# Fitting a helical minibinder to a blue copper protein

How can a pair of helices grip a surface where greasy side chains sit among charged groups and exposed backbone? Covering nonpolar atoms is favorable, but burying polar ones without partners is costly. That was the problem on this blue (type 1) copper domain-containing protein from Pseudomonadota, at a site built largely from loops and helices.

Target: MRFNRSIALALALAASSPLAIAAEGHGHAHHGGSTIGQPGTAAEASRTVEVTLNDMYFEPESIAVKAGETVRFVVKNEGALLHEFNIGTAAMHEKHQSRMQLMMDHGMLTPTGINHEMANMDHSSMPGMEGLGHQEPNSVLVAPGETSEMVWTFSGDAQLEFACNVPGHYAAGMAGEIRLD

Starting 70-residue binder: MSPEQKERMKKILEELAEVVREVNAAFAAIKANGDPLELRVAVANYYRDQIIKLFKQGKEVREEAKRDAQ

The two are predicted to dock like this:
């Protein structure tokens, strides 16, 4: 039979599921936002770009933007794993990978999803946990089958990539190019 | 992709699907048994490592196919 990795424990617990996460994205800006741009509104966007998160890669793998342009990203996870769409420099991605591993180490993330109960808890009283679990305006974390939106205004001052910083995914090649036209 | 590259990719994706089913079953079982944090973290890191191995295999196939198309 198949279960060659055998997990034989009992099953069935109804997740008491609260609703969709209504992000309270207010007042928690990341320090590095000015060189990579800033959040925008859909009304400011010159266009909408659809981004598909697959289990091994982004589609498209390259996005061209102009300095000062506001783009509305519609991000759909068509894979079976948790993924992220994060706009930043390579250095920012490296740092964020450590933060995401810390989230996983505290039970906030799994390879296939988000533990919303743990992710919504205030971790600020724990050493090294300050700001952990707060949504950053330059990224969206998207569970399998979900769609999320991010609106970003590009400054044109930094060399940017988009990436998935779920532990291990960036190193395995889940990143894409942002070209400044 | 060559037929051989397509077959390799298919096998990788089939194994990934099995790993995902195991991940979901493991976390359902953990939750049903008191949801201990230490076990959740250990299982998450274990399956993260298994998934990374499959991602690396898939990356190799995709990079080979890109070279063949160039």
């Amino acid at each position: 039979m198949r279960f060659n990795r055998s997990i034989a424990l009992a099953l069935a617990l109804a997740a008491s599921s609260p609703l969709a996460i209504a992000a309270e994205g207010h007042g928690h800006a990341h320090h590095g936002g000015s060189t990579i741009g800033q959040p925008g509104t859909a009304a400011e966007a010159s266009r909408t770009v659809e981004v598909t998160l697959n289990d091994m890669y982004f589609e498209p793998e390259s996005i061209a933007v102009k300095a000062g342009e506001t783009v509305r990203f519609v991000v759909k996870n068509e894979g079976a794993l948790l993924h992220e769409f994060n706009i930043g420099t390579a250095a920012m991605h490296e740092k964020h990978q450590s933060r995401m591993q810390l989230m996983m180490d505290h039970g906030m993330l799994t390879p296939t999803g988000i533990n919303h109960e743990m992710a919504n808890m205030d971790h600020s009283s724990m050493p090294g946990m300050e700001g952990l679990g707060h949504q950053e305006p330059n990224s969206v974390l998207v569970a399998p089958g979900e769609t999320s939106e991010m609106v970003w205004t590009f400054s044109g001052d930094a060399q940017l990539e988009f990436a998935c910083n779920v532990p291990g995914h960036y190193a395995a090649g889940m990143a894409g190019e942002i070209r400044l036209d | 992709m060559s037929p051989e590259q397509k077959e390799r990719m298919k096998k990788i994706l089939e194994e990934l699907a099995e790993v995902v089913r195991e991940v979901n079953a493991a976390f359902a079982a953990i939750k049903a048994n008191g949801d201990p944090l230490e076990l959740r973290v250990a299982v998450a890191n274990y399956y993260r490592d298994q998934i990374i191995k499959l991602f690396k295999q898939g990356k190799e196939v995709r990079e080979e196919a890109k070279r063949d198309a160039q």

All structures and outcomes here were computed, not measured. Each step altered the working design, the best binder so far, and was compared with it.

## Step 1: Position 18

Phenylalanine went in place of Glu18, a first-helix residue with no lasting target contact. The swap came out behind in the prediction and was dropped. The ring found no partner either, and the binder shifted; the contacts did not explain the loss.

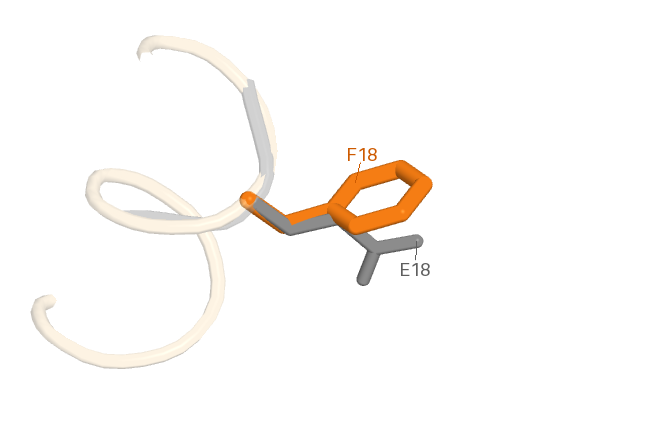
Phenylalanine (orange) replaces Glu18 (gray, overlaid on the new pose), with no target residue, otherwise blue, near enough to draw. Dashes in these pictures mark polar contacts in a single prediction; the discussion ignores those that don't recur across predictions.

## Step 2: Positions 18 and 45

Leucine went in place of Glu18, and threonine in place of Asn45, which hydrogen-bonded from the second helix to the target's Gln101 and Asp105. The pair underperformed in silico and was discarded. Neither newcomer held a contact, and the binder moved. The lost hydrogen bonds were a plausible cause, though Leu18 may have contributed.

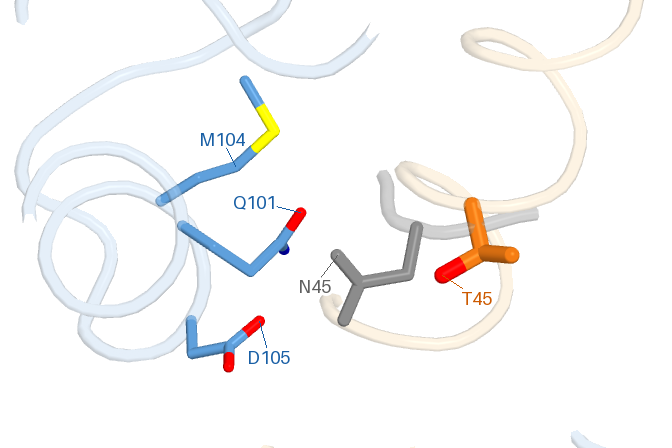
Threonine in place of Asn45, with target Gln101, Met104 and Asp105.

## Step 3: Positions 44 and 48

In the second helix, serine replaced Ala44, which lay against target Met104, and alanine replaced Arg48, which hydrogen-bonded to Gln101 and touched Pro167. Together they were predicted to impair binding, and neither was kept. Ser44 still met Met104, while Ala48 only grazed Met104 and Pro111. Losing arginine's reach probably mattered, but was not tested separately.

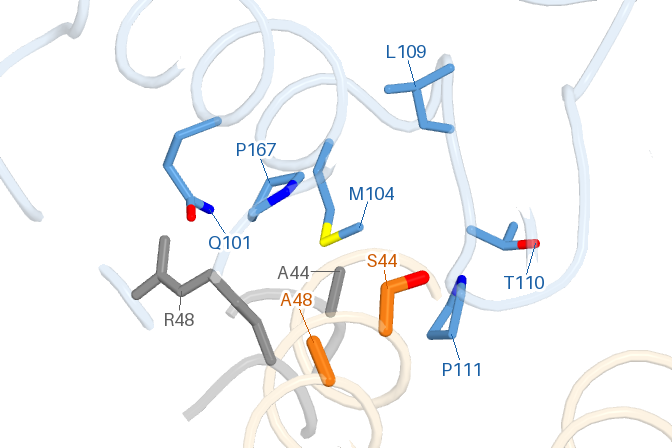
Serine at 44 and alanine at 48, with target Gln101, Met104, Pro111 and Pro167.

## Step 4: Position 27

Asparagine went in place of Phe27, which rested on target Thr110 from the first helix. This was predicted to be harmful and was set aside. Asn27 scarcely reached Thr110, suggesting that a small amide covered this spot poorly.

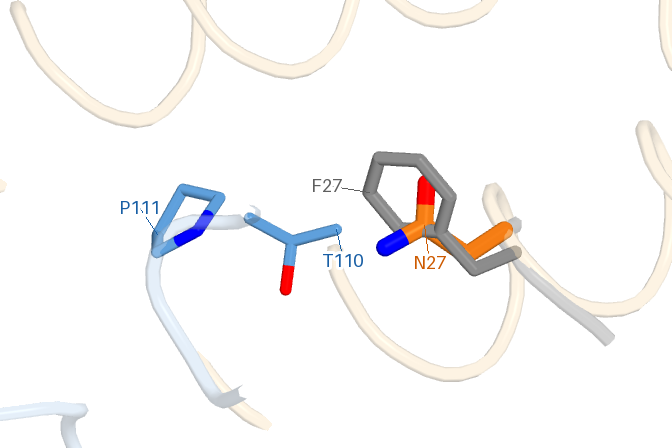
Asparagine in place of Phe27, with target Thr110 and Pro111.

## Step 5: Position 22

Serine replaced Glu22, a first-helix residue without a regular target partner. The swap was predicted to be harmless but no help, so Glu22 stayed. Serine made no contact either, as expected outside the interface.

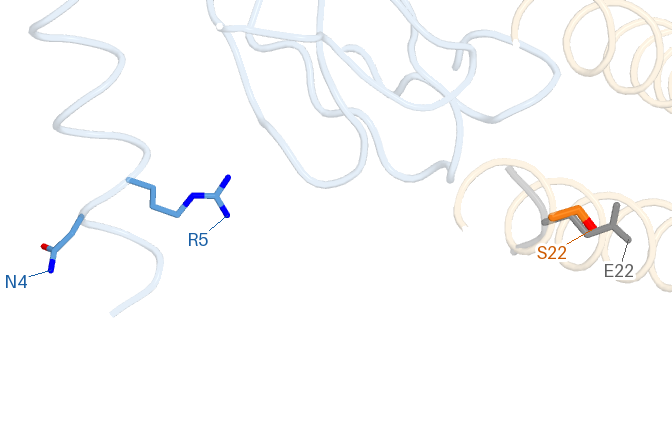
Serine in place of Glu22, with target Asn4 and Arg5.

## Step 6: Positions 23 and 26

The first helix received lysine in place of Val23, which touched target Thr112, and phenylalanine in place of Ala26, which brushed Ile7. The variant came out far behind in the prediction and was abandoned. It could not be placed reliably on the target. Added charge or bulk might have been responsible.

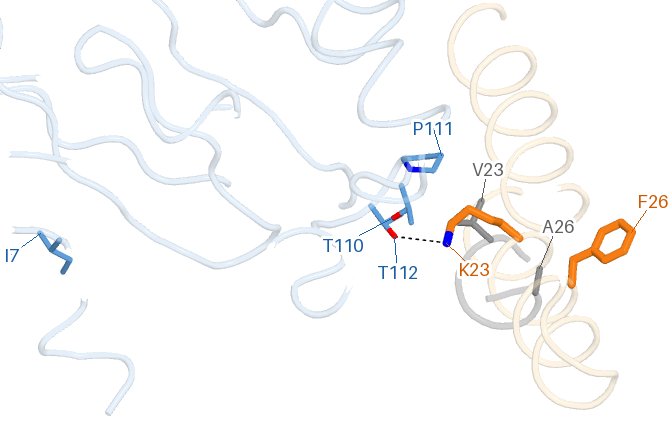
Lysine at 23 and phenylalanine at 26, with target Ile7, Thr110, Pro111 and Thr112.

## Step 7: Position 27

Leucine went in place of Phe27, the ring against target Thr110. It outperformed phenylalanine in silico and entered the working design. Leu27 kept that contact while the binder resettled, moving its Ala44 from Met104 to Thr110. Given the asparagine result, the spot seemed to suit a nonpolar side chain, with leucine perhaps seating more easily than a ring.

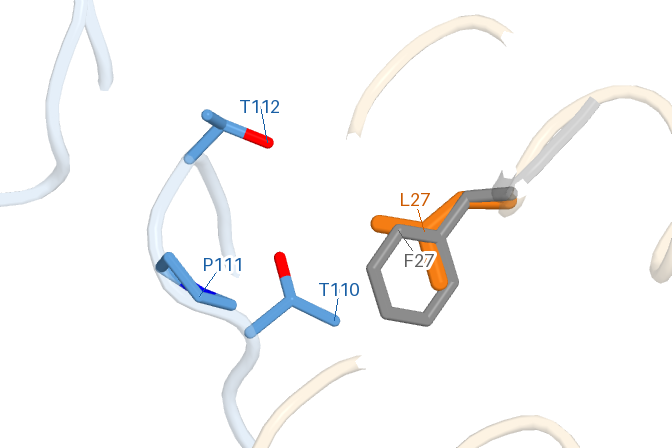
Leucine in place of Phe27, with target Thr110, Pro111 and Thr112.

## Step 8: Positions 59 and 66

Late in the second helix, tyrosine replaced Lys59, which touched target Ala172 and hydrogen-bonded to the Ala171 backbone. Arginine replaced Lys66, by then without a stable partner. The pair was predicted to improve binding, and both were carried forward. Tyr59 covered Ala172 and Gly173, and Arg66 formed a salt bridge with Glu61. Either could have supplied the gain.

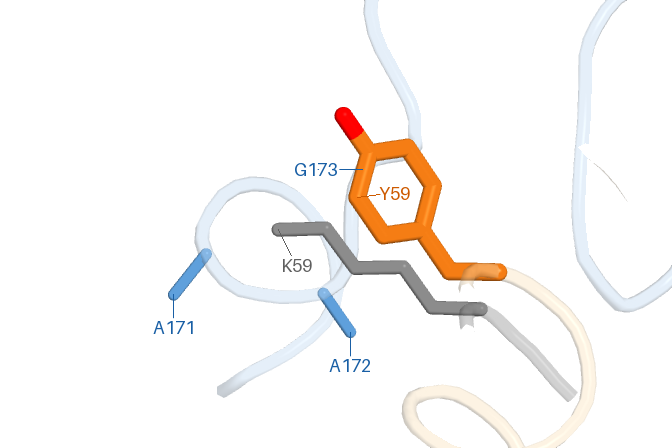
Tyrosine in place of Lys59, with target Ala171, Ala172 and Gly173.

## Step 9: Position 20

Methionine went in place of Val20, which met target Ala80 and Leu81 from the first helix. The swap was predicted to be very harmful, so valine remained. Met20 reached Leu81, Pro111 and Thr112, but the binder's Asn24 and Arg40 lost hydrogen bonds to Thr112 and the Gly107 backbone. The longer side chain may have wedged those partners apart.

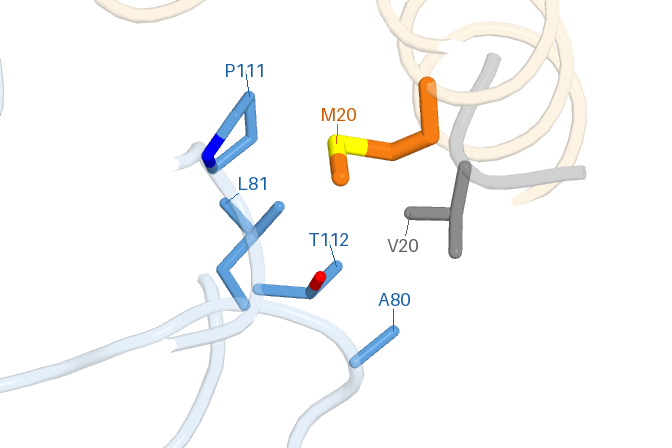
Methionine in place of Val20, with target Ala80, Leu81, Pro111 and Thr112.

## Step 10: Position 59

Histidine replaced Tyr59, which lay over target Ala172 and Gly173. The two came out about level in the prediction, and tyrosine stayed. His59 touched the same residues, so either flat ring apparently served.

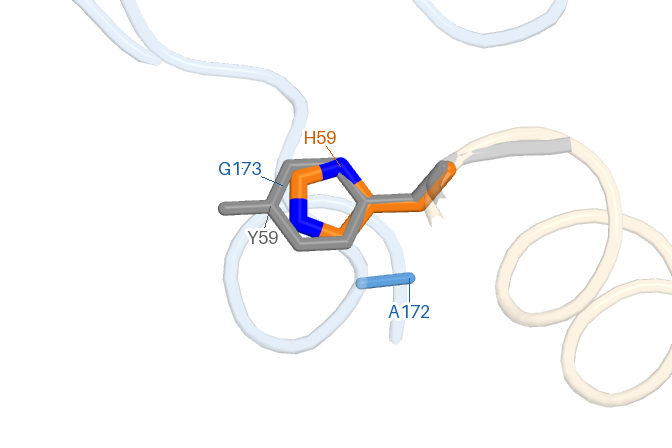
Histidine in place of Tyr59, with target Ala172 and Gly173.

## Step 11: Position 55

Valine went in place of Phe55, a second-helix residue nestled among target Asp55, Met56, Leu81, His83, His169 and Ala172. It underperformed badly in silico and was rejected. Val55 reached only Met56 and Ala172, and the first helix lost contacts too. Valine was evidently too small for the pocket.

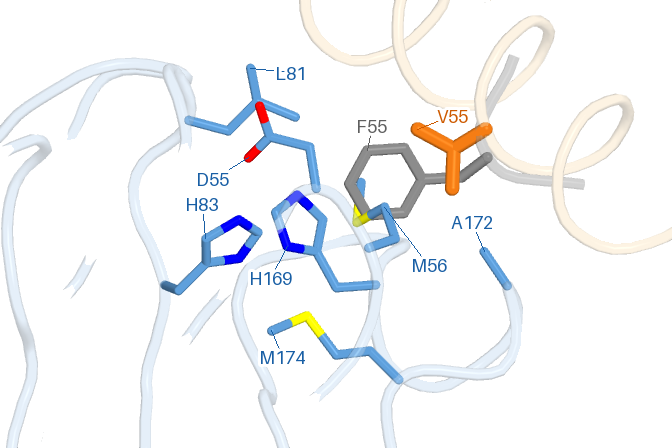
Valine in place of Phe55, with target Met56, Leu81, His83, His169 and Ala172.

## Step 12: Position 44

Isoleucine replaced Ala44, then against target Met104 and Thr110. Binding was predicted to be impaired, so alanine was retained. Ile44 added Pro111, but the binder's Arg40 and Asn45 lost hydrogen bonds to Gly107, Gln101 and Asp105. Its bulk probably propped the helix away.

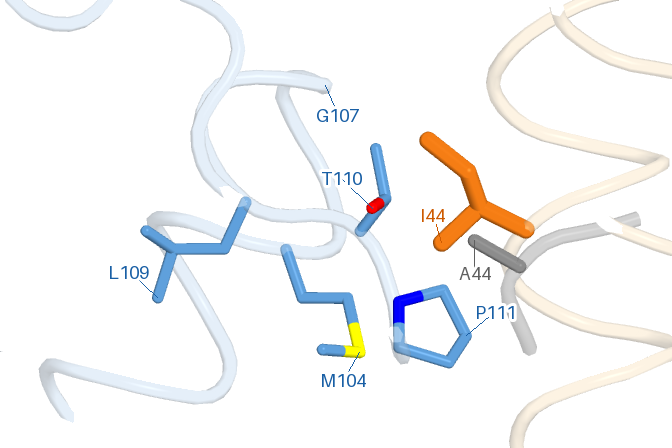
Isoleucine in place of Ala44, with target Met104, Gly107, Thr110 and Pro111.

## Step 13: Position 51

Threonine went in place of Ile51, which touched target Leu81 and Pro111 from the second helix. It came out ahead in the prediction and joined the working design. The binder repositioned, with Thr51 hydrogen-bonding to the Pro167 backbone and resting against His169. A hydroxyl that satisfied exposed backbone seemed worth more here than isoleucine's nonpolar contacts.

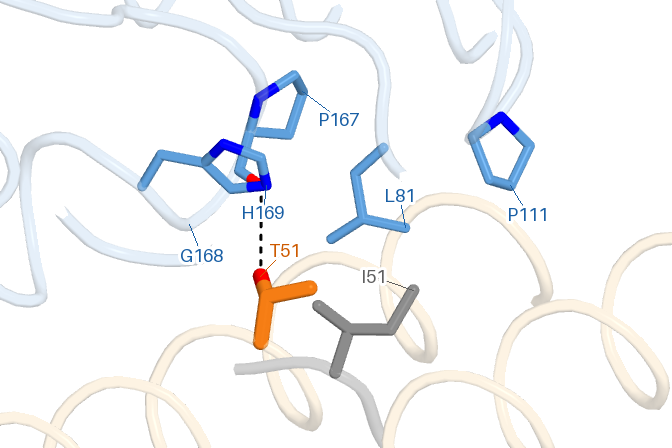
Threonine in place of Ile51, with target Leu81, Pro111, Pro167 and His169.

## Step 14: Position 44

Methionine replaced Ala44, now touching target Met104. The variant underperformed in silico and was not kept. Met44 also reached Pro111, but the binder's Asn45 lost its bond to Gln101. As with isoleucine, extra bulk appeared to cost a neighbor its polar contact.

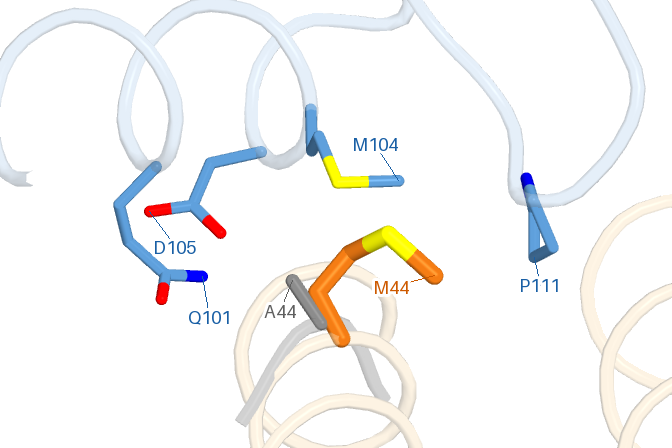
Methionine in place of Ala44, with target Gln101, Met104, Asp105 and Pro111.

## Step 15: Position 55

Glutamate went in place of Phe55, which sat among target Met56, Leu81, His83, His169 and Ala172. This was predicted to impair binding severely and was discarded. No trustworthy binding arrangement emerged. Like valine, glutamate lacked the ring's broad surface, and its charge probably suited the pocket poorly.

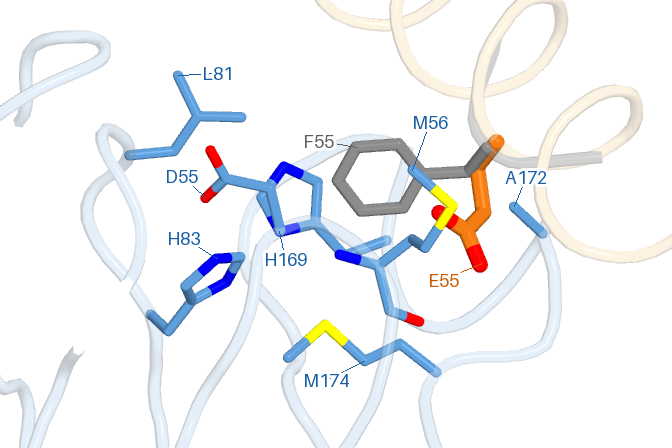
Glutamate in place of Phe55, overlaid on the earlier pose, with target Met56, Leu81, His83, His169 and Ala172.

## Step 16: Position 48

Glutamate replaced Arg48, which hydrogen-bonded to target Gln101 and lay along Pro167 and Gly168. The swap came out far behind in the prediction, and arginine stayed. Glu48 still touched Pro167 and Gly168, but neither it nor the binder's Asn45 bonded to Gln101. As step 3 also suggested, this position seemed to need a long hydrogen-bond donor.

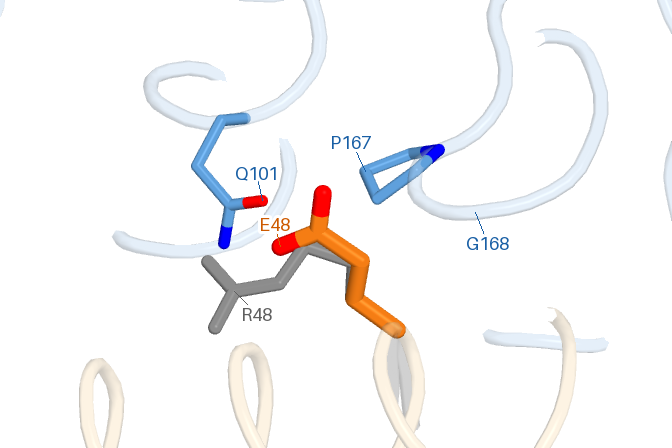
Glutamate in place of Arg48, with target Gln101, Pro167 and Gly168.

## The resulting design

The best design was that of step 13, carrying Leu27, Thr51, Tyr59 and Arg66. It far outperformed the start in silico, with a confidently modelled interface, although Leu27 and Tyr59 no longer held regular target contacts.

Final binder: MSPEQKERMKKILEELAEVVREVNAALAAIKANGDPLELRVAVANYYRDQTIKLFKQGYEVREEARRDAQ

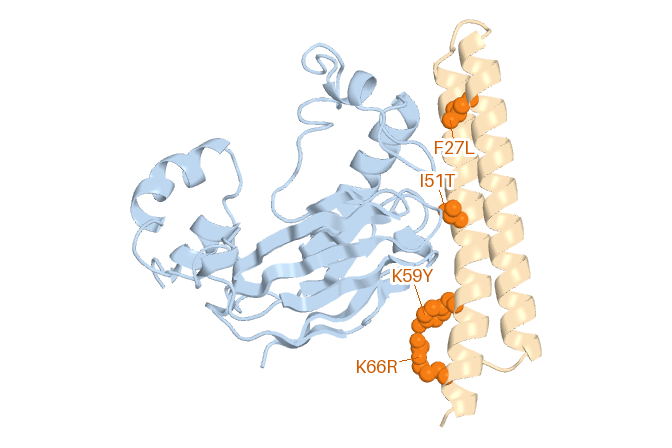
The final complex, with the target pale blue, the binder pale orange and the changed side chains as orange spheres.

## What this target wants

The predictions favored an interface carried mainly by the binder's second helix. Position 55 called for a large aromatic side chain among target Met56, Leu81, His83, His169 and Ala172. Arg48 and Asn45 supplied hydrogen bonds to Gln101, and threonine at 51 reached the Pro167 backbone. Toward the edges, the predictions favored leucine at 27 and, as a pair, a ring at 59 with arginine at 66, which bridged to target Glu61.

They argued against shrinking or charging position 55, reversing the charge at 48, and enlarging Val20 or Ala44, where added contacts came with lost hydrogen bonds. Asparagine at 27, phenylalanine at 18, and lysine at 23 combined with phenylalanine at 26 were also disfavored.